# Fitting a minibinder to the acidic surface of PLESHI_13976

A surface crowded with carboxylates is hard to cover, because charged groups give up their water reluctantly. This was the problem posed by UPF0149 protein PLESHI_13976 from Plesiomonas shigelloides, where glutamates and aspartates surrounded the nonpolar side chains of a largely helical site. All structures and binding outcomes described here were computed rather than measured.

Target sequence: MNTSALPDYSSLTASLMAEGIAISAAELHGLLSGLLCGGIKDDSWQVWMHDLTNDGQAYPSELAKVARTMYLQIKQTLNEEEFGFSLLLPEDDESVFDRVDALAEWVSQFLVGLGVAQPGLKKGHAEVGEMIDDLTSISQLGYDLDEDQEELEQSLEEVAEYVRMGAMLCFNTFACAPLVGENAKPTLH

Starting binder sequence: SRRIMLRDLLPYVKEYRKKREEVIEKAEEEMGELGEEEEKELRRKVMRLLMPIFREEFRKARQ

The predicted pose of the binder on its target:
């Protein structure tokens, strides 16, 4: 599903490349989604984005506005009950092979962002741990060029939906923690 | 670790889609024909409910 709230995939990927930022629109969207699903709630997402994608250098002003808009859209849609969160991938009329590559790239960067936000990733969350194993496999997903493309498109669609649901599971597990801090042992004087 | 090929998932995806269509068909018998957005929402809910089953199929594909 293409939403008017997300930037055009090809345009964003071209803009990133023109500025020497060697990632695709899927990789950027995946990274920001991973940071949010891992529980980042403050402005540190910009520092992480610059460190992980641009050698610590700030994005040029117009790209920074696009990234911020995308970050806010991800945040808003992850918090909605209407299942508005979507992956940013090449359009359905693009090659299924390009779309599979983009999905794997999305997942790879999602896991990077998640791991940065949650260094103890699998602790105490067996279901999330199994999902992360699946996502790791999907980040390495392959294909043969001689396959029936229509059937591959059907499989890609379901795998992409599985990834979307996996991201939301991570969000509900890590980002929806209680507002109160951990109970701490009283300090004695 | 073993690389998963998209073609290796095809049998599992086909079985999942068959189960999903059965659920949608029953929903349409109860509530009438669904619009495009309603059908999309139902598909997302069905994936959520069947996610453990889909995850088990991924586990088999990794063998």
């Amino acid at each position: 599903m293409n939403t008017s709230a997300l930037p055009d995939y090809s345009s964003l990927t071209a803009s990133l490349m023109a500025e020497g930022i060697a990632i695709s629109a899927a990789e950027l969207h995946g990274l920001l989604s991973g940071l949010l699903c891992g529980g980042i709630k403050d402005d540190s997402w910009q520092v992480w984005m610059h460190d992980l994608t641009n050698d610590g250098q700030a994005y040029p002003s117009e790209l920074a506005k696009v990234a911020r808009t995308m970050y806010l859209q991800i945040k808003q849609t992850l918090n909605e009950e209407e299942f508005g969160f979507s992956l940013l991938l090449p359009e359905d009329d693009e090659s299924v092979f390009d779309r599979v590559d983009a999905l794997a790239e999305w997942v790879s960067q999602f896991l990077v962002g998640l791991g940065v936000a949650q260094p103890g990733l699998k602790k105490g969350h067996a279901e999330v741990g199994e999902m992360i194993d699946d996502l790791t496999s999907i980040s390495q997903l392959g294909y043969d060029l001689d396959e029936d493309q229509e059937e591959l498109e059907q499989s890609l669609e379901e795998v992409a939906e599985y990834v979307r649901m996996g991201a939301m599971l991570c969000f509900n597990t890590f980002a929806c923690a209680p507002l109160v801090g951990e109970n701490a042992k009283p300090t004695l004087h | 670790s073993r690389r998963i090929m998209l073609r290796d998932l095809l049998p599992y995806v086909k079985e999942y889609r068959k189960k999903r269509e059965e659920v949608i068909e029953k929903a349409e018998e109860e509530m009438g024909e669904l619009g495009e957005e309603e059908e999309k929402e139902l598909r997302r809910k069905v994936m959520r409910l069947l996610m453990p089953i889909f995850r088990e199929e991924f586990r088999k594909a990794r063998q």

The binder comprised a short N-terminal loop and two helices. It had 63 residues, so every higher residue number below belongs to the target.

## R44F

Binder R44, in the second helix, rested against target F83. Introduced into the starting design, R44F produced no net change in predicted binding and was set aside. The phenylalanine kept the F83 contact and reached M168, but this extra nonpolar contact was apparently insufficient alone.

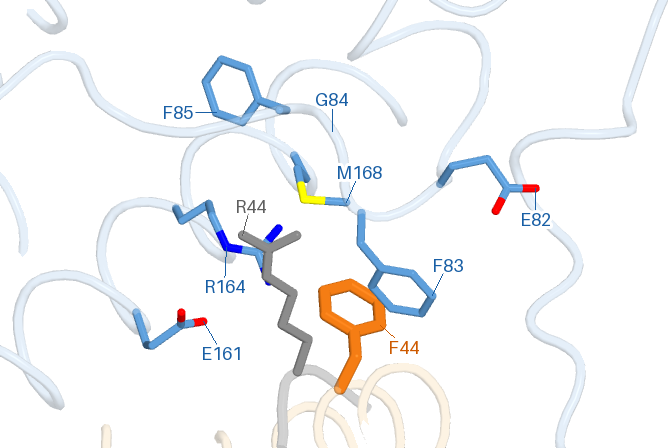
R44F near target F83 and M168, with the old side chain gray, the new one orange and target residues blue. Each close-up shows one of several predicted models, with close polar atoms joined by dashes; some don't hold up in repeat predictions, and the text doesn't count them.

## R20K, R44F and F58L

This variant combined R44F with replacements of binder R20, salt-bridged to target E158, and F58, which lay against D134, I138 and Y162. Together they strengthened predicted binding, and all three were carried forward. K20 retained the bridge, F44 again reached M168, and L58 gave up I138, while binder R55 exchanged its E127 bridge for one with D134. Since R44F alone had been neutral, the gain probably required at least one of its companions.

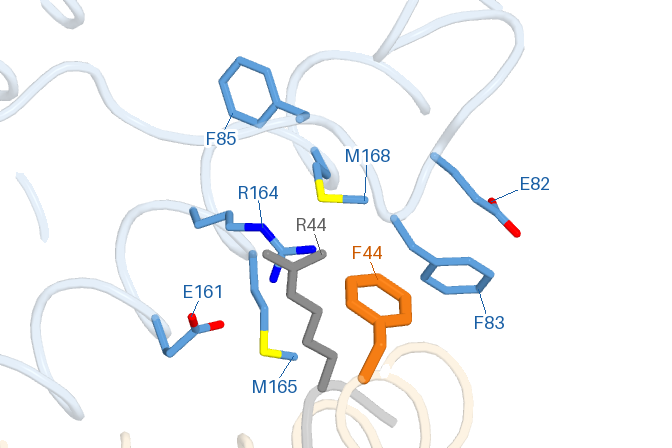
R44F among target F83, M165 and M168.

## L10V

Binder L10, in the first helix, touched target E151. With L10V, modelled engagement improved on the best design so far, and the replacement was kept. Valine touched the same glutamate. A shorter nonpolar group may sit more comfortably beside a carboxylate, but the contacts did not explain the gain.

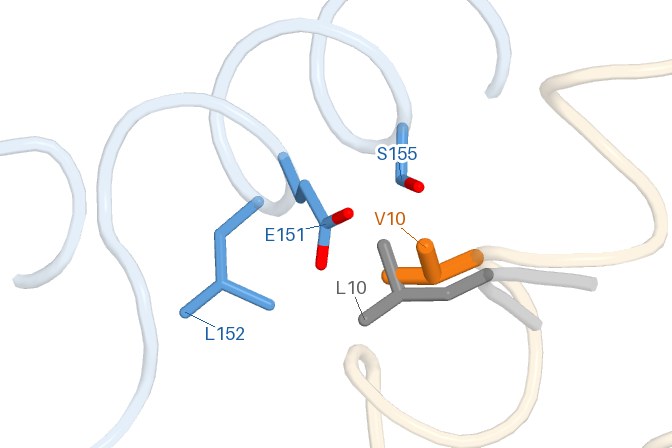
L10V beside target E151, L152 and S155.

## K14R, K20R and M51L

Binder K14 and K20 paired with target E151 and E158, while M51 lay against Y162 and M165. Introduced together, K14R, K20R and M51L produced a large loss in predicted binding. Both arginines kept their salt bridges, but L51 touched M131 in place of M165, and binder R17 lost its bridge to E157. Charge and hydrophobic character were conserved, which suggested that shape mattered at one or more of these positions.

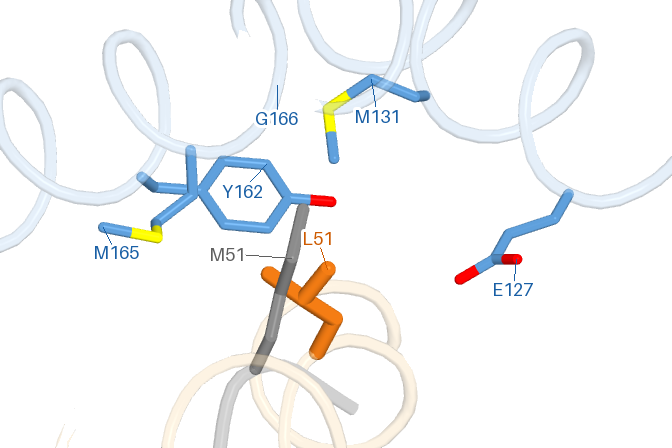
M51L among target M131, Y162 and M165.

## I4L, R17S and L58E

Binder I4 touched target S137 and L141, R17 bridged E157 and E158, and L58 met D134 and Y162. The predicted effect of I4L, R17S and L58E was to weaken binding greatly. L4 preserved the loop contacts, whereas S17 only grazed E158. E58 hydrogen-bonded to S137 but brought its negative charge close to D134. That repulsion and the lost bridges were plausible causes, though neither was isolated.

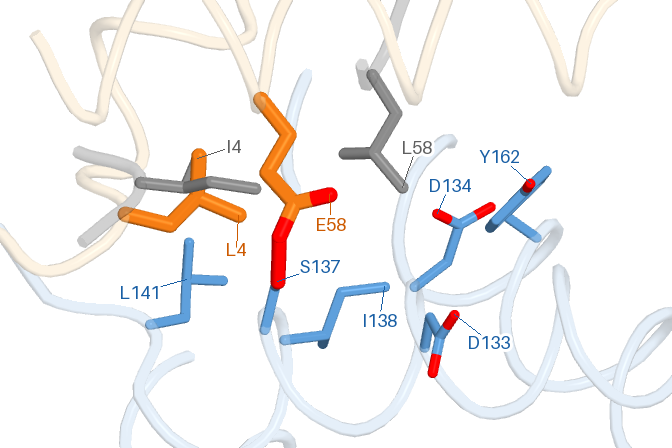
I4L and L58E near target D134, S137 and L141.

## L6I

Binder L6 nestled among target L141, L152, S155 and L156, with a backbone hydrogen bond to G142. Computed engagement after L6I was comparable to that of the best design so far, so leucine stayed. Isoleucine kept all these contacts and added Y143, suggesting that the pocket accepted either isomer.

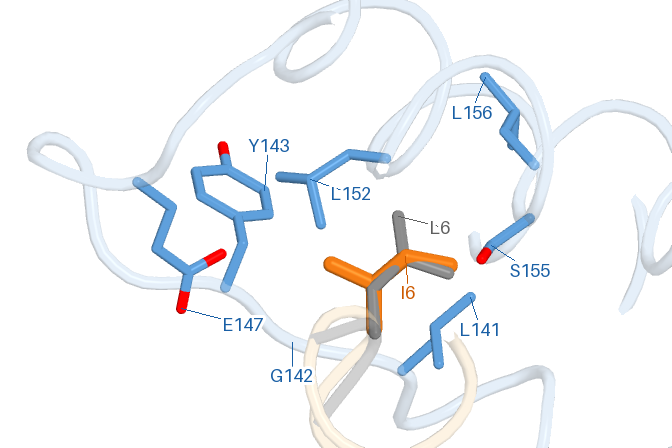
L6I among target L141, Y143, L152 and L156.

## L9P

Binder L9 made only glancing contact with target S155 and V159. Placed in the best design so far, L9P produced a large loss in predicted binding. The complex could no longer be modelled with confidence. Proline lacks the amide hydrogen needed within a helix, and probably distorted the segment that positioned binder L6 and V10.

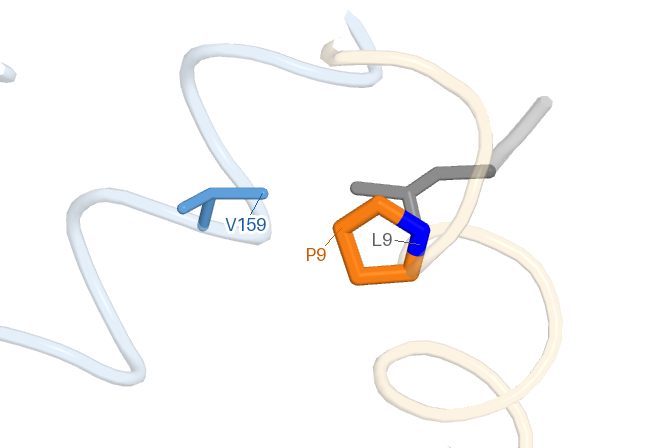
L9P near target V159.

## R3L, R17H and K20N

Binder R3 hydrogen-bonded to the backbone of target Q140, R17 paired with E157 and E158, and K20 also bridged E158. R3L, R17H and K20N were predicted to weaken binding severely. No reliable placement emerged from which to read new contacts. Removing three positive charges may have reduced attraction to the acidic site.

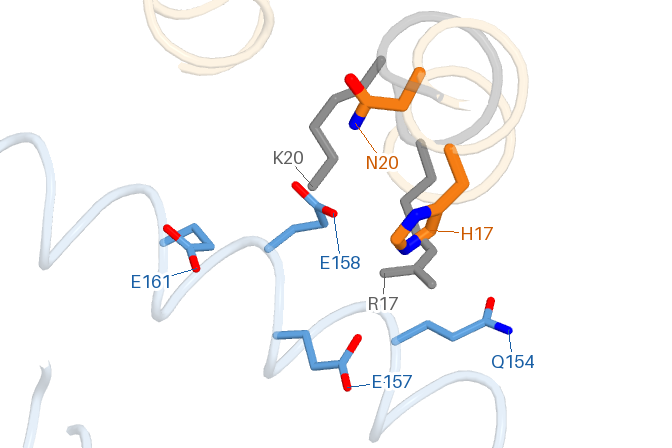
R17H and K20N near target Q154, E157 and E158.

## K14R, R17W and E37R

Binder K14 and R17 bridged target glutamates, while E37 brushed E82. With K14R, R17W and E37R, modelled engagement fell far below that of the best design so far. R37 gained a bridge to E81, but R14 had no lasting partner and W17 only skimmed Q154 and E158. Binder V10 and Y16 also lost contacts, so a loosened first helix seemingly outweighed the new ion pair.

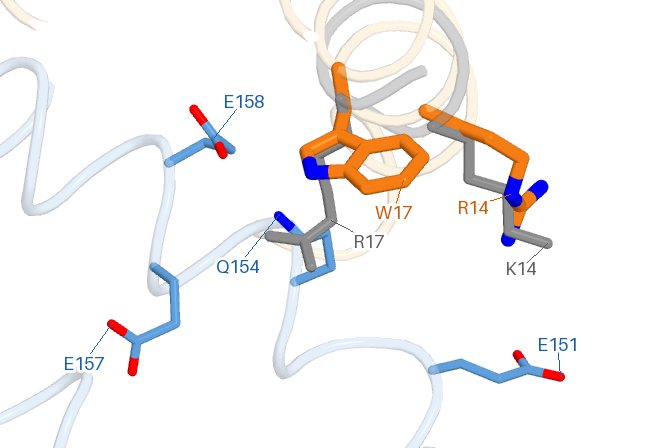
R17W and K14R near target E151, Q154 and E158.

## R3W, K14E and F54W

Binder R3 contacted target Q140, K14 paired with E151, and F54 lay across E158, V159 and Y162. Introducing R3W, K14E and F54W produced a large loss in computed binding. W3 leaned on Q140 without the hydrogen bond, and W54 kept the same neighbours. E14 lost E151, and binder R17 lost E157. Reversing a charge beside a carboxylate was a likely cost, although the bulky tryptophans could have contributed.

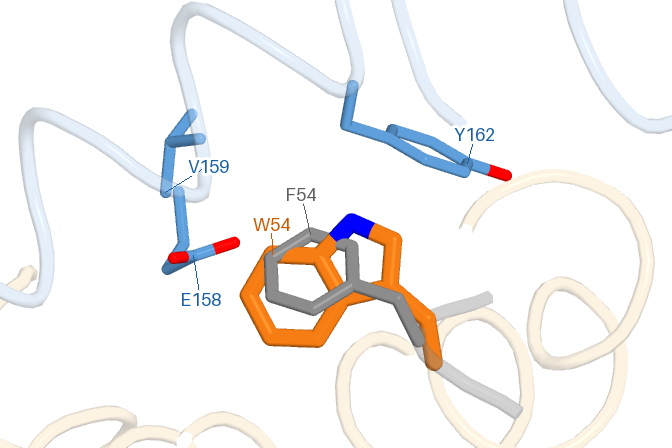
F54W against target E158, V159 and Y162.

## I4L

Binder I4, in the loop, touched target S137 and L141 and shared a backbone hydrogen bond with G142. On its own, I4L greatly strengthened predicted binding and was carried forward. Leucine retained L141 and G142 but contacted I138 in place of S137. Moving the branch point away from the backbone may have eased the fit against this nonpolar patch. The earlier loss with I4L therefore probably arose from R17S, L58E or both.

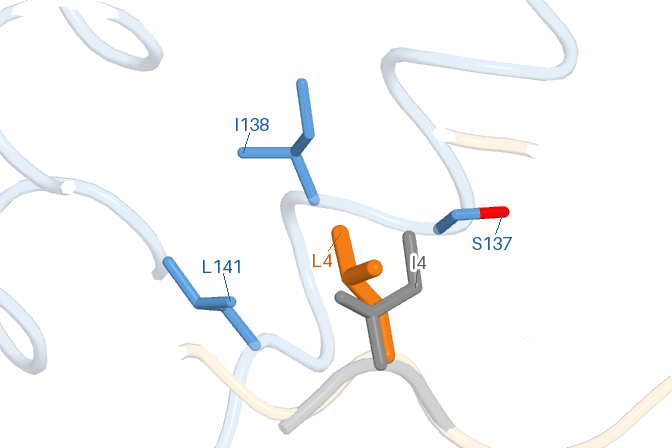
I4L beside target S137, I138 and L141.

## R17K, E37M and R48E

Binder R17 bridged target E157 and E158, E37 had no stable partner, and R48 now paired with E127. After R17K, E37M and R48E, modelled engagement was about level with the best design so far, and none was kept. K17 touched E158 without a salt bridge, while M37 and E48 made no persistent contact. The bridges from positions 17 and 48 thus appeared dispensable, although new contacts from binder K40 and R43 to F83 may have compensated.

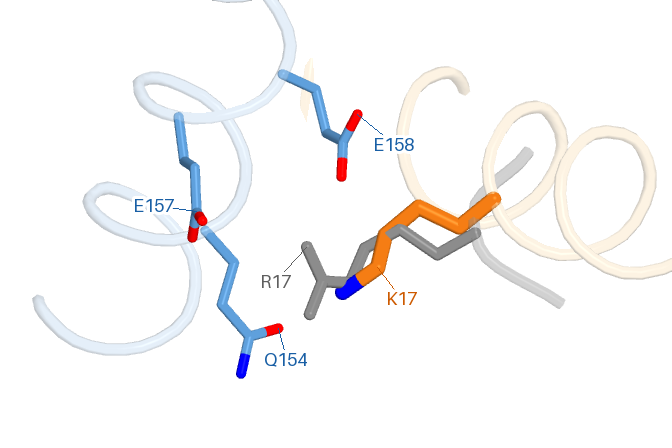
R17K near target Q154, E157 and E158.

## L6I, E33K and E39K

Binder L6 occupied the target's leucine-lined pocket, whereas E33 and E39 had no steady partners. Added to the best design so far, L6I, E33K and E39K produced a gain in predicted binding, and all were retained. I6 additionally reached V100 and Y143, though binder L4 lost I138. Neither lysine made a lasting contact. Because L6I had been neutral in an earlier background, longer-range attraction to the acidic target was a plausible contributor.

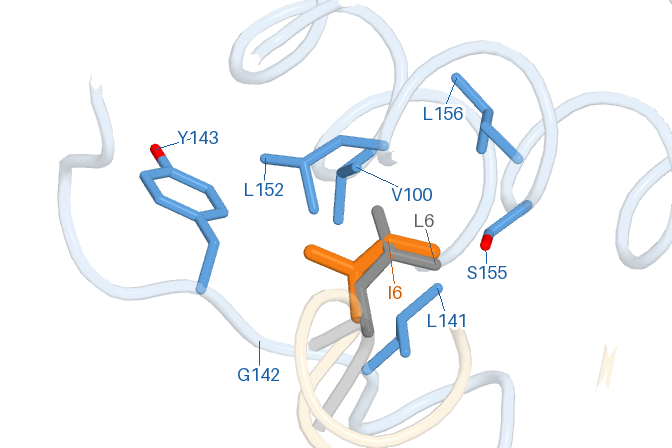
L6I among target V100, L141, Y143 and L156.

## E29A

Binder E29, in the first helix, had no consistent contact with the target. E29A left predicted binding essentially as it was and was not adopted. Alanine likewise found no partner, and removing this one negative charge seemed to matter little.

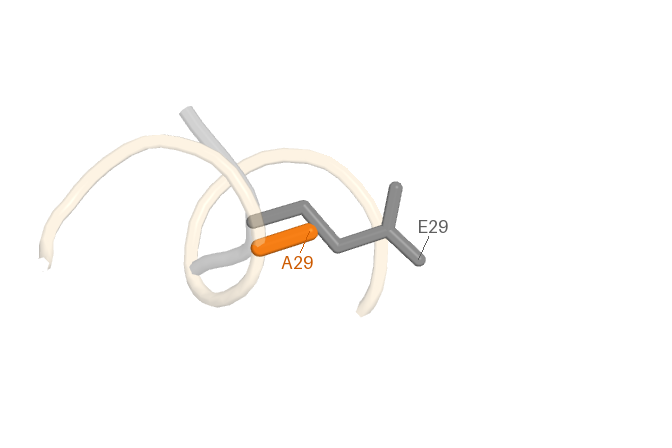
E29A, with no target residue close enough to be drawn.

## R3A, K14Q and F44K

Binder R3 hydrogen-bonded to target Q140, K14 bridged E151, and F44 rested on F83 and N172. Computed engagement was sharply reduced by R3A, K14Q and F44K. A3 lost its contact, Q14 offered E151 only a hydrogen bond, and K44 paired with E81 while keeping F83. The new ion pair apparently could not offset changes spread over the loop and both helices.

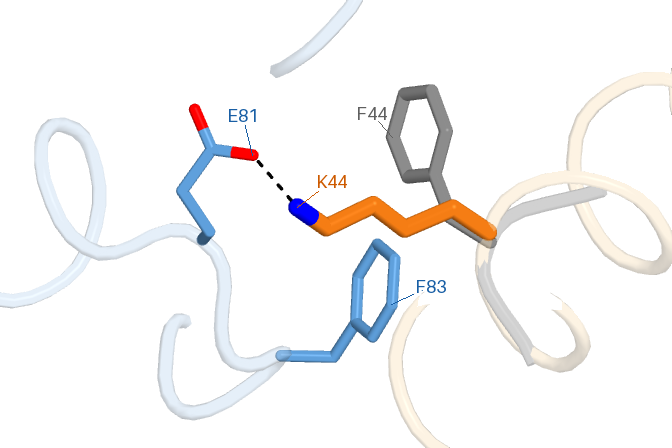
F44K near target E81 and F83, with the old binder laid onto the new pose.

## L4F, R17A and E36R

Binder L4 touched target L141, R17 bridged E158, and E36 sat near the like charges of E81 and E82. Introduced together, L4F, R17A and E36R produced no net change in predicted binding and were not kept. F4 spanned S137, I138 and L141, A17 lost the bridge, and R36 paired with E81. Gains and losses may have cancelled, or each may have been small.

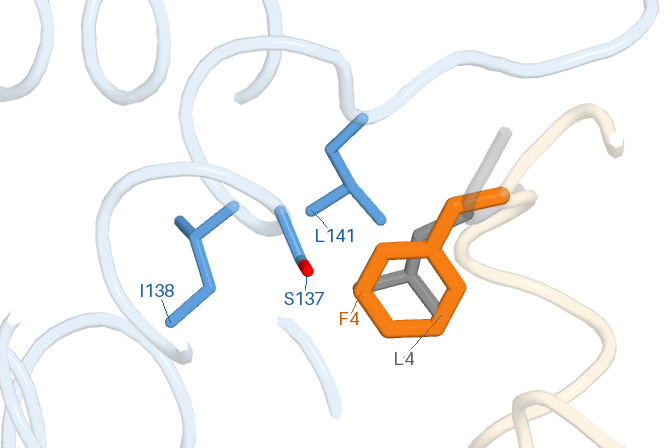
L4F beside target S137, I138 and L141.

## K20R, E36K and R62A

Binder K20 paired with target E158, E36 lay near E81 and E82, and R62 hydrogen-bonded to S137. The modelled effect of K20R, E36K and R62A was to weaken binding greatly. R20 kept the bridge, but neither K36 nor A62 held a contact. The lost hydrogen bond may have mattered, as may arginine at position 20, which had also featured in an earlier large loss.

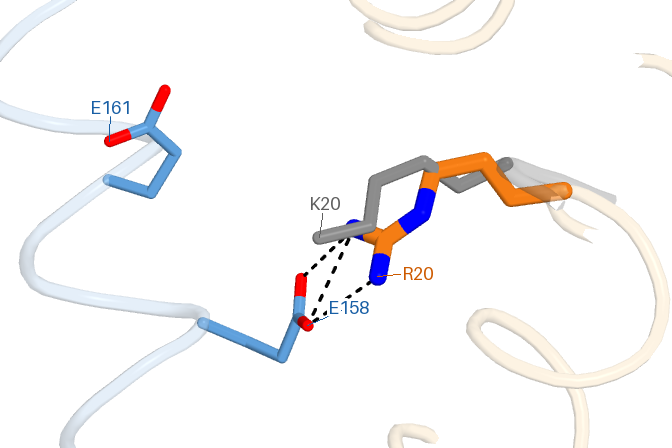
K20R near target E158 and E161.

## K19E

Binder K19, in the first helix, had no stable target partner. With K19E, predicted engagement was lower than in the best design so far, and lysine was retained. Glutamate made no lasting contact either, although binder M47 lost L169. Direct contacts offered little explanation, but a negative charge next to binder K20 may have weakened attraction to the acidic helix opposite.

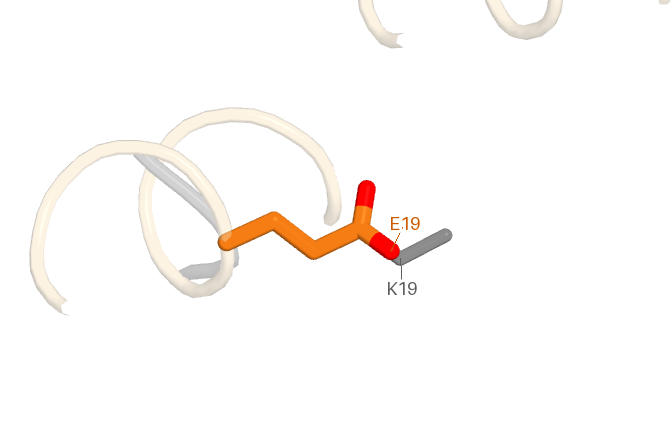
K19E, with no target residue near enough to be shown.

## The resulting design and what the target favored

The best design overall carried I4L, L6I, L10V, R20K, E33K, E39K, R44F and F58L. It was predicted to bind far better than the starting design, and its interface was modelled with confidence.

Final binder sequence: SRRLMIRDLVPYVKEYRKKKEEVIEKAEEEMGKLGEEEKKELRFKVMRLLMPIFREELRKARQ

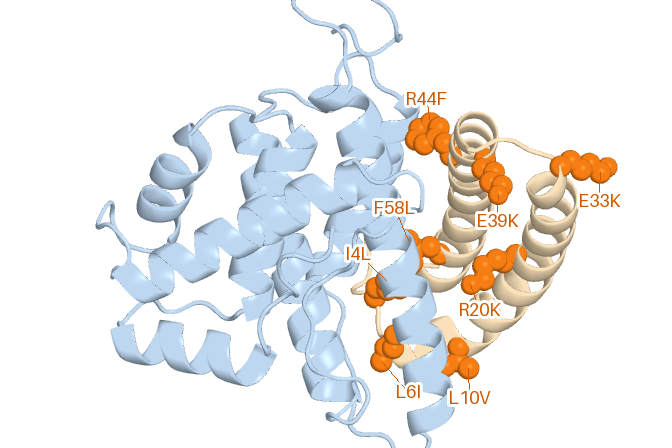
The whole final complex, with the target pale blue, the binder pale orange and side chains that differ from the start as orange spheres.

The predictions favored an N-terminal anchor in which binder positions 4 and 6 made backbone hydrogen bonds to target G142 and set aliphatic side chains around L141. Leucine at 4 and valine at 10 were the only gains isolated by single replacements, while position 6 accepted leucine or isoleucine. On the second helix, the preferred design presented a nonpolar face: F44 against target F83, then M47, L50, M51 and F54 over the patch around Y162, M165 and L169, followed by leucine at 58.

Around this core, the predictions favored positive side chains, with binder K14 and K20 facing target E151 and E158, R55 facing E130 and D134, and R3 and R62 supplying hydrogen bonds. Every variant that replaced R3, K14 or K20 fared far worse, though always with other replacements present, whereas R17 could be exchanged without net cost in some combinations. The models argued against proline within the first helix and glutamate at 19 and, less directly, against acidic residues at 14 or 58. They also cautioned against treating similar side chains as interchangeable, since moving a single methyl group at position 4 gave the largest predicted gain.